The target is a DUF1566 domain-containing protein from Pseudomonas, possibly one domain of a longer chain. The binder is a 77-residue minibinder.

Target sequence: MTTKNIELPAIGQPFPGQGGIYAGFMPARNGAEGYHLILGDELPGRFEWGPYDDLAQATSLVDGLANTKALLAADGTYPAAQGAAAHTAEGRADFYLPAAAELYEIWLNLNGKLAGWVWSSSQRSADSAFYVGFDDGNQHDTGKLYELRVRPVRRFIQ

Starting design, the first parent: MLKNLSDEELVEIMYKLAKEKYPEIANIDDIEDLQVYYDKYQEEIYNYFVEKYGEGGSTQILYRAFSKAWKQIKAEQ

The two are predicted to dock like this:
């Protein structure tokens, strides 16, 4: 019995029906299945990450879905994660705020095609979270009350 | 204490400070450029608030007030 995978578009091209552009692949790791990243449109506006002087359970550098779920379940308001999770496109509603490693993979693949400072779901400390500067690929952390861009992502698994 | 000022009080104080000491932010149109500008002056701004109101806050809560003051200034133009 033969099973065929869906043909992937080229990196940076629309992935019809998936809610955005094909932006890369996160390999299987630590028992978790690998997945393709679909990059949604940048949300209009700028977003705070969440309350400062408060530790959320969003500490993964690689699993933005788990981080986003933790932020949505936490007390307080997490505008970046809430905005990403509320995003819909092409009937897809399973978007999330990417983790630092997921954003960096997107930057590597789409170098020169994205701009600005984009929040990750990855918390650095009680006061700070990681972001990626898409103009130069710098991975940094900054205060949770700064207002950065949000690019929601979702997963596609064959 | 700086941490005892309400968000509204911080914005009111910061608006007056920005109009007096940082009037060039009226020419900034993008919040990312505002953040670059703030980063250059954040120690000065923090020291101003600590001297007048005492310790107990952070430069990022002052940034939130600074960005809100900037939005008010832009809305007046």
């Amino acid at each position: 019995m033969t099973t065929k995978n869906i043909e992937l578009p080229a990196i940076g091209q629309p992935f019809p029906g998936q809610g955005g552009i094909y932006a890369g692949f996160m390999p299987a790791r630590n028992g978790a299945e690998g997945y393709h990243l679909i990059l949604g449109d940048e949300l209009p506006g700028r977003f705070e990450w969440g309350p400062y002087d408060d530790l959320a359970q969003a500490t993964s550098l690689v699993d933005g879905l788990a981080n986003t779920k933790a932020l949505l379940a936490a007390d307080g308001t997490y505008p970046a994660a809430q905005g990403a999770a509320a995003h819909t496109a092409e009937g897809r509603a399973d978007f999330y705020l990417p983790a630092a490693a997921e954003l960096y993979e997107i930057w590597l693949n789409l170098n020169g095609k994205l701009a600005g400072w984009v929040w990750s779901s990855s918390q650095r400390s009680a006061d700070s979270a990681f972001y990626v500067g898409f103009d130069d690929g710098n991975q940094h952390d900054t205060g949770k009350l700064y207002e950065l861009r949000v690019r929601p992502v979702r997963r596609f698994i064959q | 204490m700086l941490k005892n000022l309400s968000d509204e009080e911080l914005v009111e104080i910061m608006y007056k400070l920005a109009k007096e000491k940082y009037p060039e932010i009226a020419n900034i149109d993008d919040i990312e450029d505002l953040q670059v500008y703030y980063d250059k002056y954040q120690e000065e701004i923090y020291n101003y608030f600590v001297e007048k109101y005492g310790e107990g806050g952070s430069t990022q809560i002052l940034y939130r007030a600074f960005s809100k003051a900037w939005k008010q200034i832009k809305a007046e133009q």

Every structure, contact and binding effect described here is computed, not measured, and any of them may be wrong.

The parent lays two helices on the target. From helix 3, Ile31 packs against the target's Arg46 and Glu147, Glu32 forms a salt bridge with Arg149 and hydrogen-bonds to the backbone of Trp117, and Gln35 and Val36 pack on Trp117. From helix 4, Gln60 hydrogen-bonds to the target's backbone at Asp127, Lys144 and Leu145, while Arg64 pairs with Glu48 and Lys71 with Glu147. Just before helix 4, Ser58 sits in a loop against Tyr52. The site is thus a mix of charged residues, aromatic rings and exposed backbone.

Each mutant below is compared with the parent, the best design so far. A mutant that improves on it becomes the new parent.

## Mutant 1: E32Q + Q35K + S58A

Three swaps arrive together. In the parent, Glu32 holds the target's Arg149 and the backbone of Trp117, Gln35 packs on Trp117 and Tyr146, and Ser58 rests on Tyr52.

The mutant is predicted to bind far more weakly, so the parent stays. Gln32 still packs on Trp117 but loses both its salt bridge and its hydrogen bond. Lys35 keeps only Tyr146, Ala58 hardly reaches Tyr52, and the binder's Ser67 loses its hydrogen bond to Glu147. Gln has no charge to offer Arg149, a likely part of the cost, though the three swaps cannot be separated.

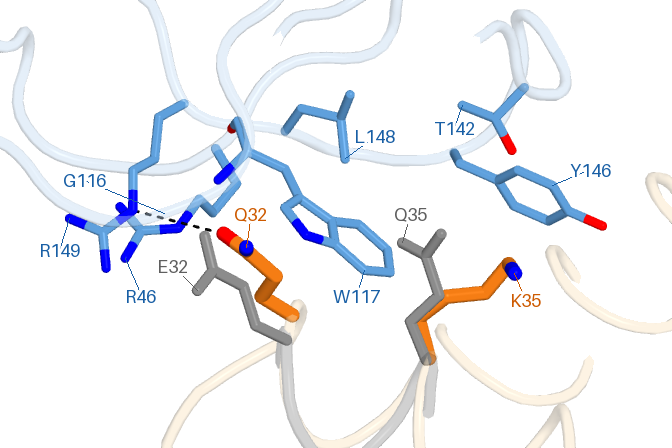
E32Q and Q35K near the target's Trp117, Tyr146 and Arg149, with the old side chains in gray, the new ones in orange and the target's residues in blue. These views use one predicted model apiece and draw its polar contacts as dashes; a bond that most other predictions lack is treated as absent in the text.

## Mutant 2: K71L

Lys71, on helix 4, forms a salt bridge with the target's Glu147. The swap puts a greasy side chain of moderate size in its place.

The calculation disfavors it, and the parent is kept. Leu71 finds no lasting partner on the target. Glu32 gains a salt bridge with Arg46 but gives up its hydrogen bond to Trp117's backbone. The probable reason is charge: leucine cannot pair with Glu147.

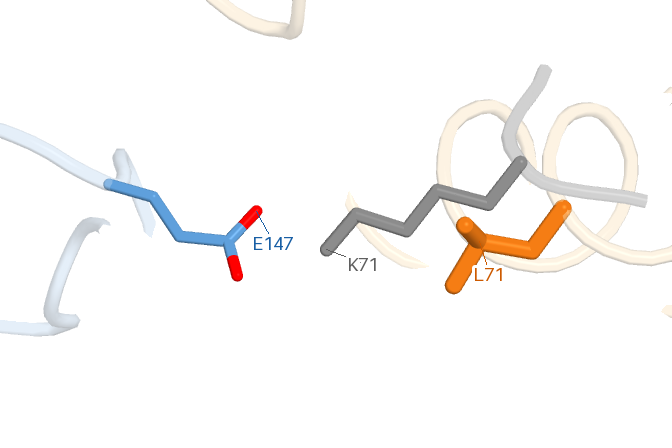
K71L beside the target's Glu147.

## Mutant 3: Q60N

Gln60 packs on the target's Tyr52, Gly143 and Leu145 and hydrogen-bonds to the backbone of Asp127, Lys144 and Leu145. Asn carries the same amide group on a shorter side chain.

Predicted binding is about level with the parent, which remains in place. Asn60 reproduces every one of those contacts, and Tyr38 now packs on Tyr146. Keeping the amide probably explains why so little changes.

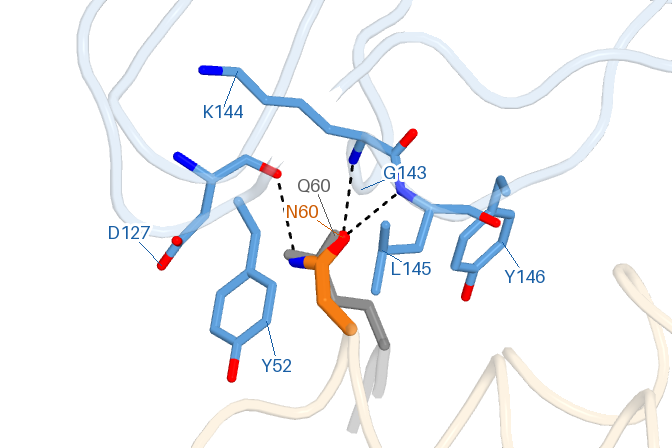
Q60N among the target's Tyr52, Asp127, Gly143, Lys144 and Leu145.

## Mutant 4: Y38F + Q60N

The Q60N swap returns, now joined by Y38F. Tyr38, on helix 3, only grazes the target's Tyr146 in the parent; Phe is the same ring without the hydroxyl.

This pair is predicted to bind more tightly and becomes the new parent. Phe38 still only grazes Tyr146, and Asn60 again keeps all of Gln60's contacts. Since Q60N alone changes little, the gain seems to depend on Y38F, alone or in combination, but the contacts do not show why.

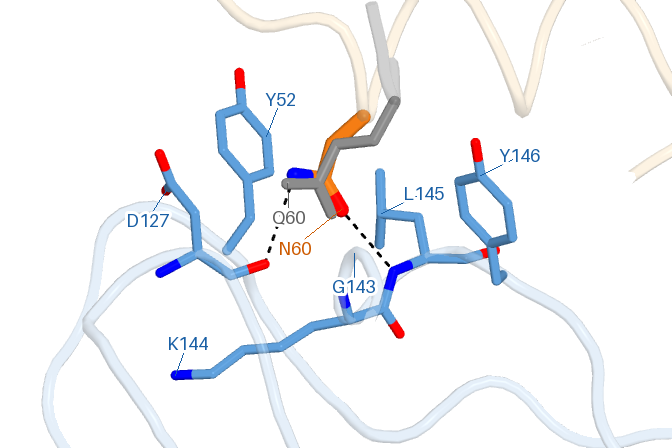
Q60N, from the mutant that also carries Y38F, near the target's Tyr52, Asp127, Lys144 and Leu145.

## Mutant 5: N60S

Position 60 is tried again, this time with Asn60's amide replaced by serine's small hydroxyl. Asn60 touches Tyr52, Gly143 and Leu145 and hydrogen-bonds to three backbone positions.

The mutant is predicted to bind more weakly, and the parent stands. Ser60 packs only on Leu145, with all three of those hydrogen bonds gone, and Glu32 loses its own bond to Trp117's backbone. Serine is probably too short to replace the amide here.

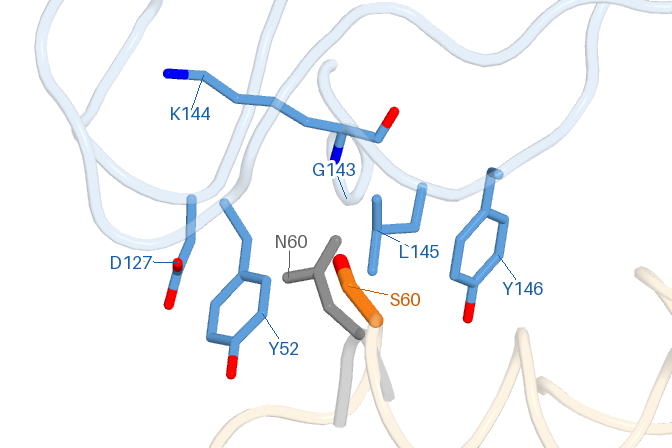
N60S near the target's Tyr52, Asp127, Gly143, Lys144 and Leu145.

## Mutant 6: N60E

The same Asn60 now gives way to glutamate, which is longer and negatively charged.

The calculation disfavors this swap heavily, leaving the parent unchanged. Glu60 packs on Asp127, Gly143 and Leu145 but keeps just one backbone hydrogen bond, to Lys144, and leaves Tyr52. A negative charge set against the target's Asp127 is likely to be unfavorable.

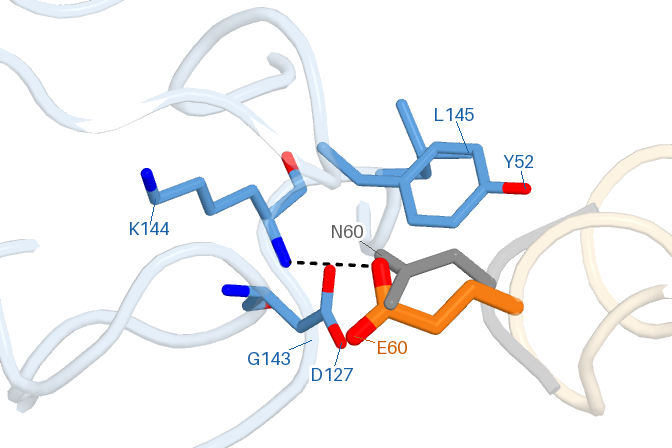
N60E near the target's Asp127, Gly143, Lys144 and Leu145.

## Mutant 7: E32R + R64F

Two charged residues change. Glu32 pairs with the target's Arg149 and bonds to Trp117's backbone; Arg64, on helix 4, pairs with Glu48 and packs on Leu145.

Predicted binding falls sharply, and the parent holds its place. The model does not settle on a reliable placement, so no new contacts can be read. Arg32 would bring positive charge toward Arg149, and Phe64 could not pair with Glu48; either could contribute.

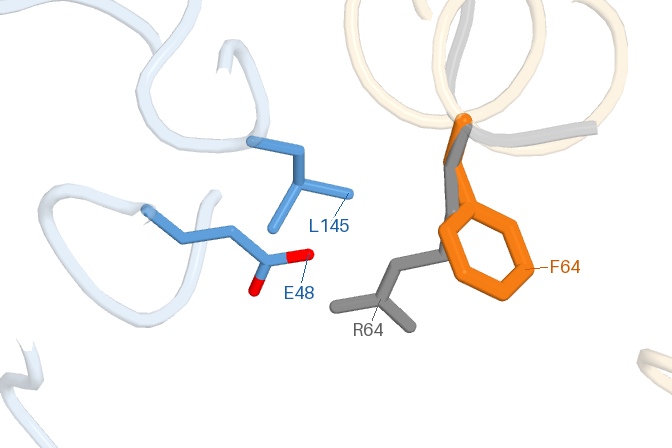
R64F, laid onto the earlier design's pose, near the target's Glu48 and Leu145.

## Mutant 8: Q35N

Gln35 sits in the middle of the helix 3 contact, packed on the target's Trp117 and Tyr146. Asn shortens it while keeping the amide.

This swap is favored by the calculation, and the mutant becomes the new parent. Asn35 keeps both aromatic neighbors and adds a hydrogen bond to the backbone of Glu147. Around it, Phe38 now packs on Tyr146 and Tyr63 bonds to Glu147's backbone, while Glu32 no longer packs on Trp117. The added polar contacts plausibly account for the gain.

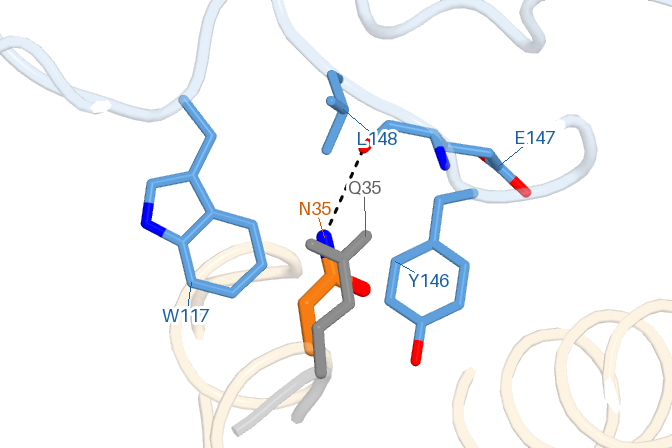
Q35N near the target's Trp117, Tyr146 and Glu147.

## Mutant 9: E32L + I61V + Y63F

In the current parent, Glu32 packs on the target's Gly116 and Arg149, pairs with Arg149 and bonds to Trp117's backbone. Ile61 packs on Tyr52. Tyr63 packs on Leu145 and Tyr146 and bonds to Glu147's backbone.

The trio is predicted to bind far more weakly, so nothing carries forward. No dependable pose emerges. Leu32 lacks the charge and Phe63 the hydroxyl needed for the old polar contacts, a reasonable explanation that still cannot apportion the blame.

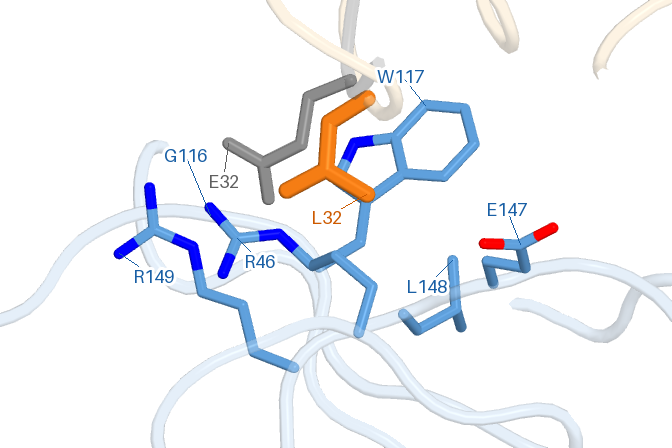
E32L, laid onto the earlier design's pose, near the target's Gly116, Trp117 and Arg149.

## Mutant 10: I31N

Ile31 opens helix 3, packing on the target's Arg46 and Glu147. The swap exchanges its greasy side chain for a polar one.

A large predicted loss follows, and the parent remains. Asn31 still packs on Arg46 and even hydrogen-bonds to Glu147. Asp30 gains a salt bridge with Arg46 and Glu32 packs on Trp117, but Tyr63 loses its bond to Glu147's backbone. Losing hydrophobic packing may outweigh the new polar contacts.

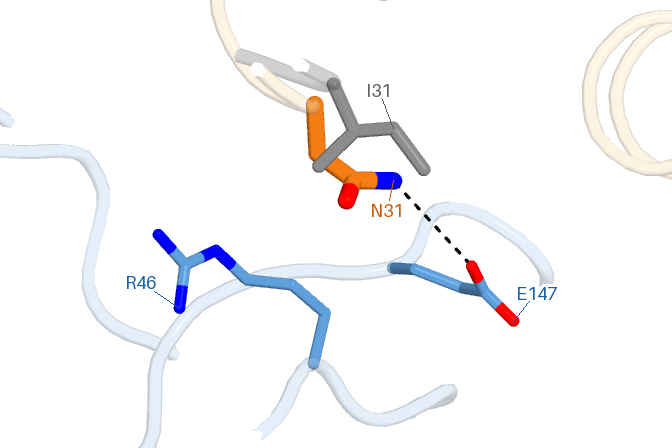
I31N between the target's Arg46 and Glu147.

## Mutant 11: E32F + N35W

Both swaps bring large aromatic rings to helix 3. Glu32 holds Arg149 and Trp117's backbone; Asn35 packs on Trp117 and Tyr146 and bonds to Glu147's backbone.

Far weaker binding is predicted, and the parent is retained. The modelled placement is too uncertain to yield contacts. Neither ring can supply the polar groups it replaces, and Trp is much bulkier than Asn, but the two effects stay entangled.

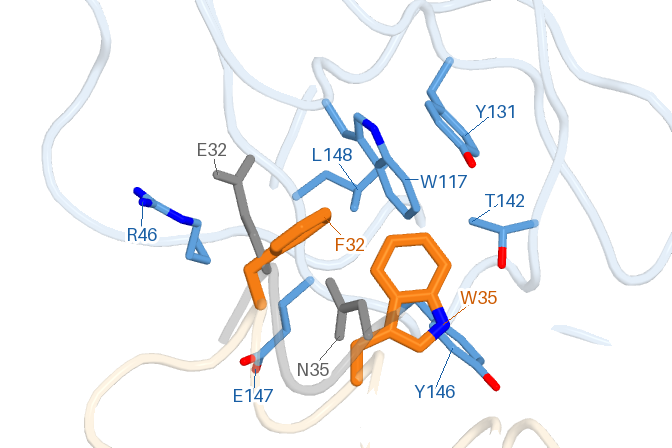
N35W and E32F near the target's Trp117, Tyr146 and Glu147.

## Mutant 12: I61L

Ile61, on helix 4, packs on the target's Tyr52. Leu has the same size and greasiness with a different branching.

The calculation sees essentially no difference, and the parent stays. Leu61 still packs on Tyr52, while Asp30 gains a salt bridge with Arg46. Similar hydrophobic bulk probably serves equally well here.

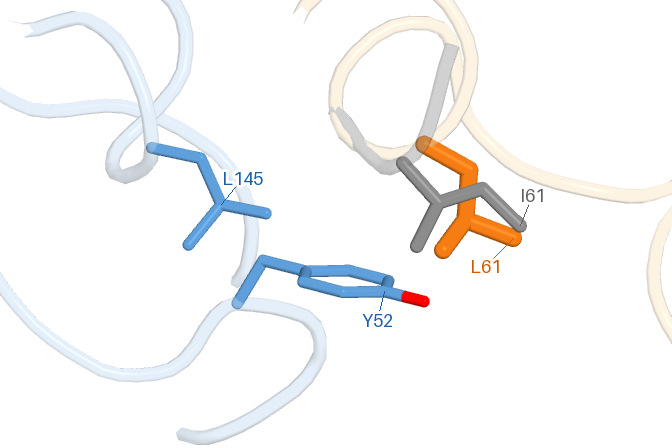
I61L near the target's Tyr52 and Leu145.

## Mutant 13: F38Y + S58E

One swap restores the tyrosine at 38, where Phe38 packs on the target's Tyr146. The other puts a negative charge in the loop at Ser58, which packs on Tyr52.

Predicted binding is roughly unchanged, so the parent is not replaced. Tyr38 and Glu58 keep those aromatic contacts, and Glu32 gains a salt bridge with Arg46. Glu58 does sit near the like-charged Asp127, a possible cost that the other changes may offset.

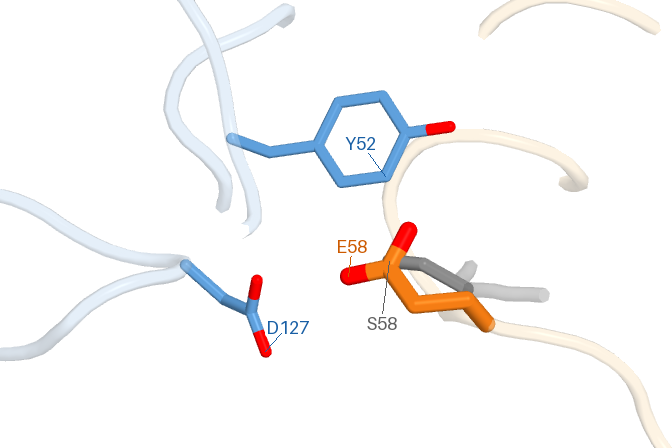
S58E near the target's Tyr52 and Asp127.

## Mutant 14: I31K + N35W

Ile31, packed on the target's Arg46 and Glu147, becomes a positively charged lysine. Asn35, with its aromatic neighbors and its bond to Glu147's backbone, becomes tryptophan again.

The pair is strongly disfavored by the calculation, and the parent continues. Again the model offers no trustworthy pose. Lys31 would place positive charge near Arg46, which may hurt, but Trp35 is an equally open suspect.

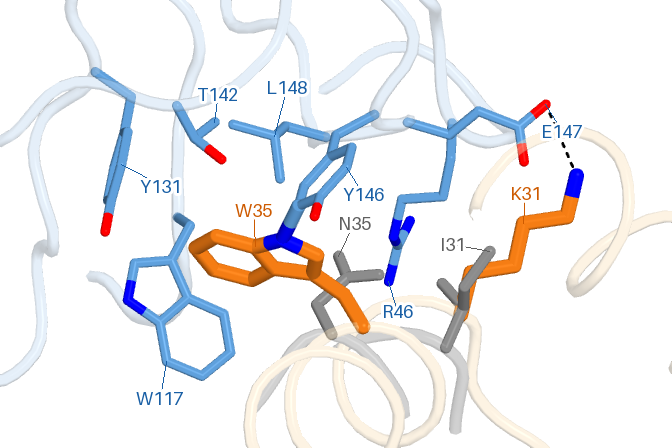
N35W and I31K near the target's Arg46, Trp117, Tyr146 and Glu147.

## Mutant 15: I31Y + S58F

Two aromatic side chains come in: one for Ile31, against the target's Arg46 and Glu147, and one for the small Ser58, against Tyr52.

Predicted binding is far weaker, and the parent is unchanged. With no settled pose, there are no new contacts to compare. Both residues are larger than those they replace, so crowding is possible at either position.

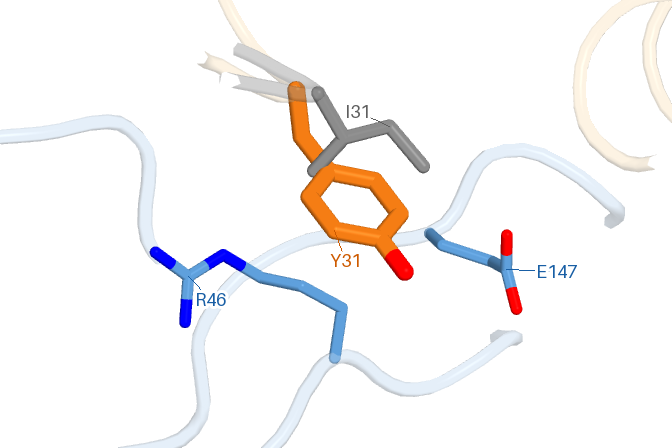
I31Y near the target's Arg46 and Glu147.

## Mutant 16: D7E + K40E + Q42K

These swaps lie at or beyond the edge of the interface. Asp7, on helix 1, and Lys40, on helix 3, make no lasting contact with the target; Gln42, also on helix 3, just brushes Tyr146.

The trio is predicted to bind more tightly and becomes the parent. Yet its contacts at these positions are the same as before: Glu7 and Glu40 stay clear of the target, and Lys42 only brushes Tyr146. Nothing in them explains the gain or singles out one swap.

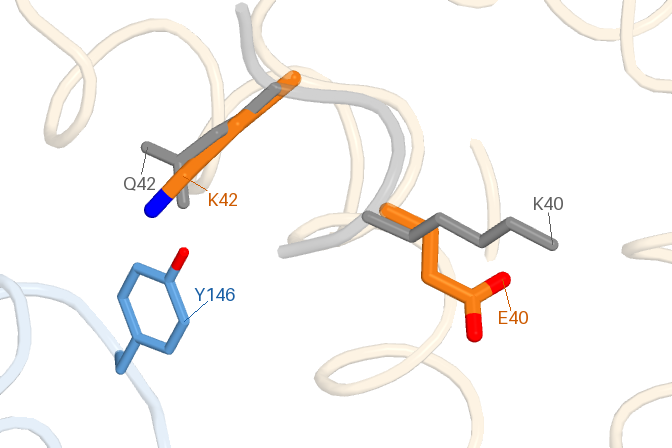
Q42K and K40E near the target's Tyr146.

## The final design

The last parent is the overall best, predicted to bind far more tightly than the starting design. It carries D7E, Q35N, Y38F, K40E, Q42K and Q60N.

Final sequence: MLKNLSEEELVEIMYKLAKEKYPEIANIDDIEDLNVYFDEYKEEIYNYFVEKYGEGGSTNILYRAFSKAWKQIKAEQ

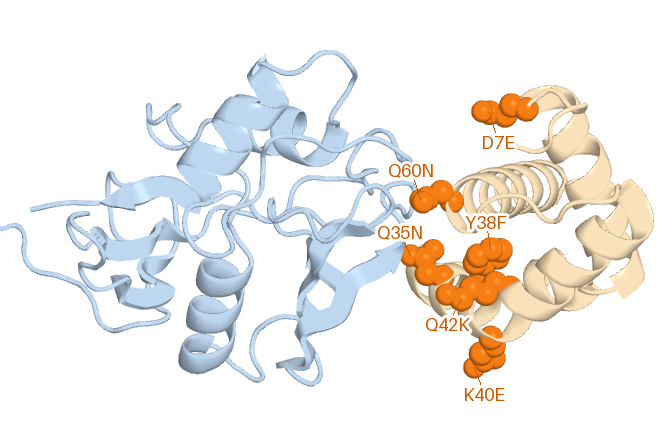
The whole final complex, with the target in pale blue, the binder in pale orange and the side chains that differ from the start as orange spheres.

## What this target wants from a binder

The predictions favor a short amide at two positions. At 35, Asn beats Gln, while Lys and Trp appear only in losing combinations. At 60, Asn and Gln are nearly equal; Ser is too small, and Glu, close to the target's Asp127, is worse still.

Charges should match their partners. Lys71 suits Glu147, and replacing it with Leu costs predicted binding. Glu32 facing Arg149 and Arg64 facing Glu48 look valuable too, although their replacements were only tried alongside other swaps.

Position 31 favors greasy Ile: Asn alone is costly, and Lys and Tyr fail in company. Position 61 accepts Ile or Leu against Tyr52. An aromatic residue fits at 38, with the preference for Phe over Tyr unsettled. Tyr63 and Val36 also contact the target, but Tyr63 was changed only in a group and Val36 never was.

What to avoid, then, is like charge beside like, bulky rings in place of Asn35, and the loss of side chains that bond to the target's backbone. Swaps outside the contact area may also help, for reasons the contacts leave open.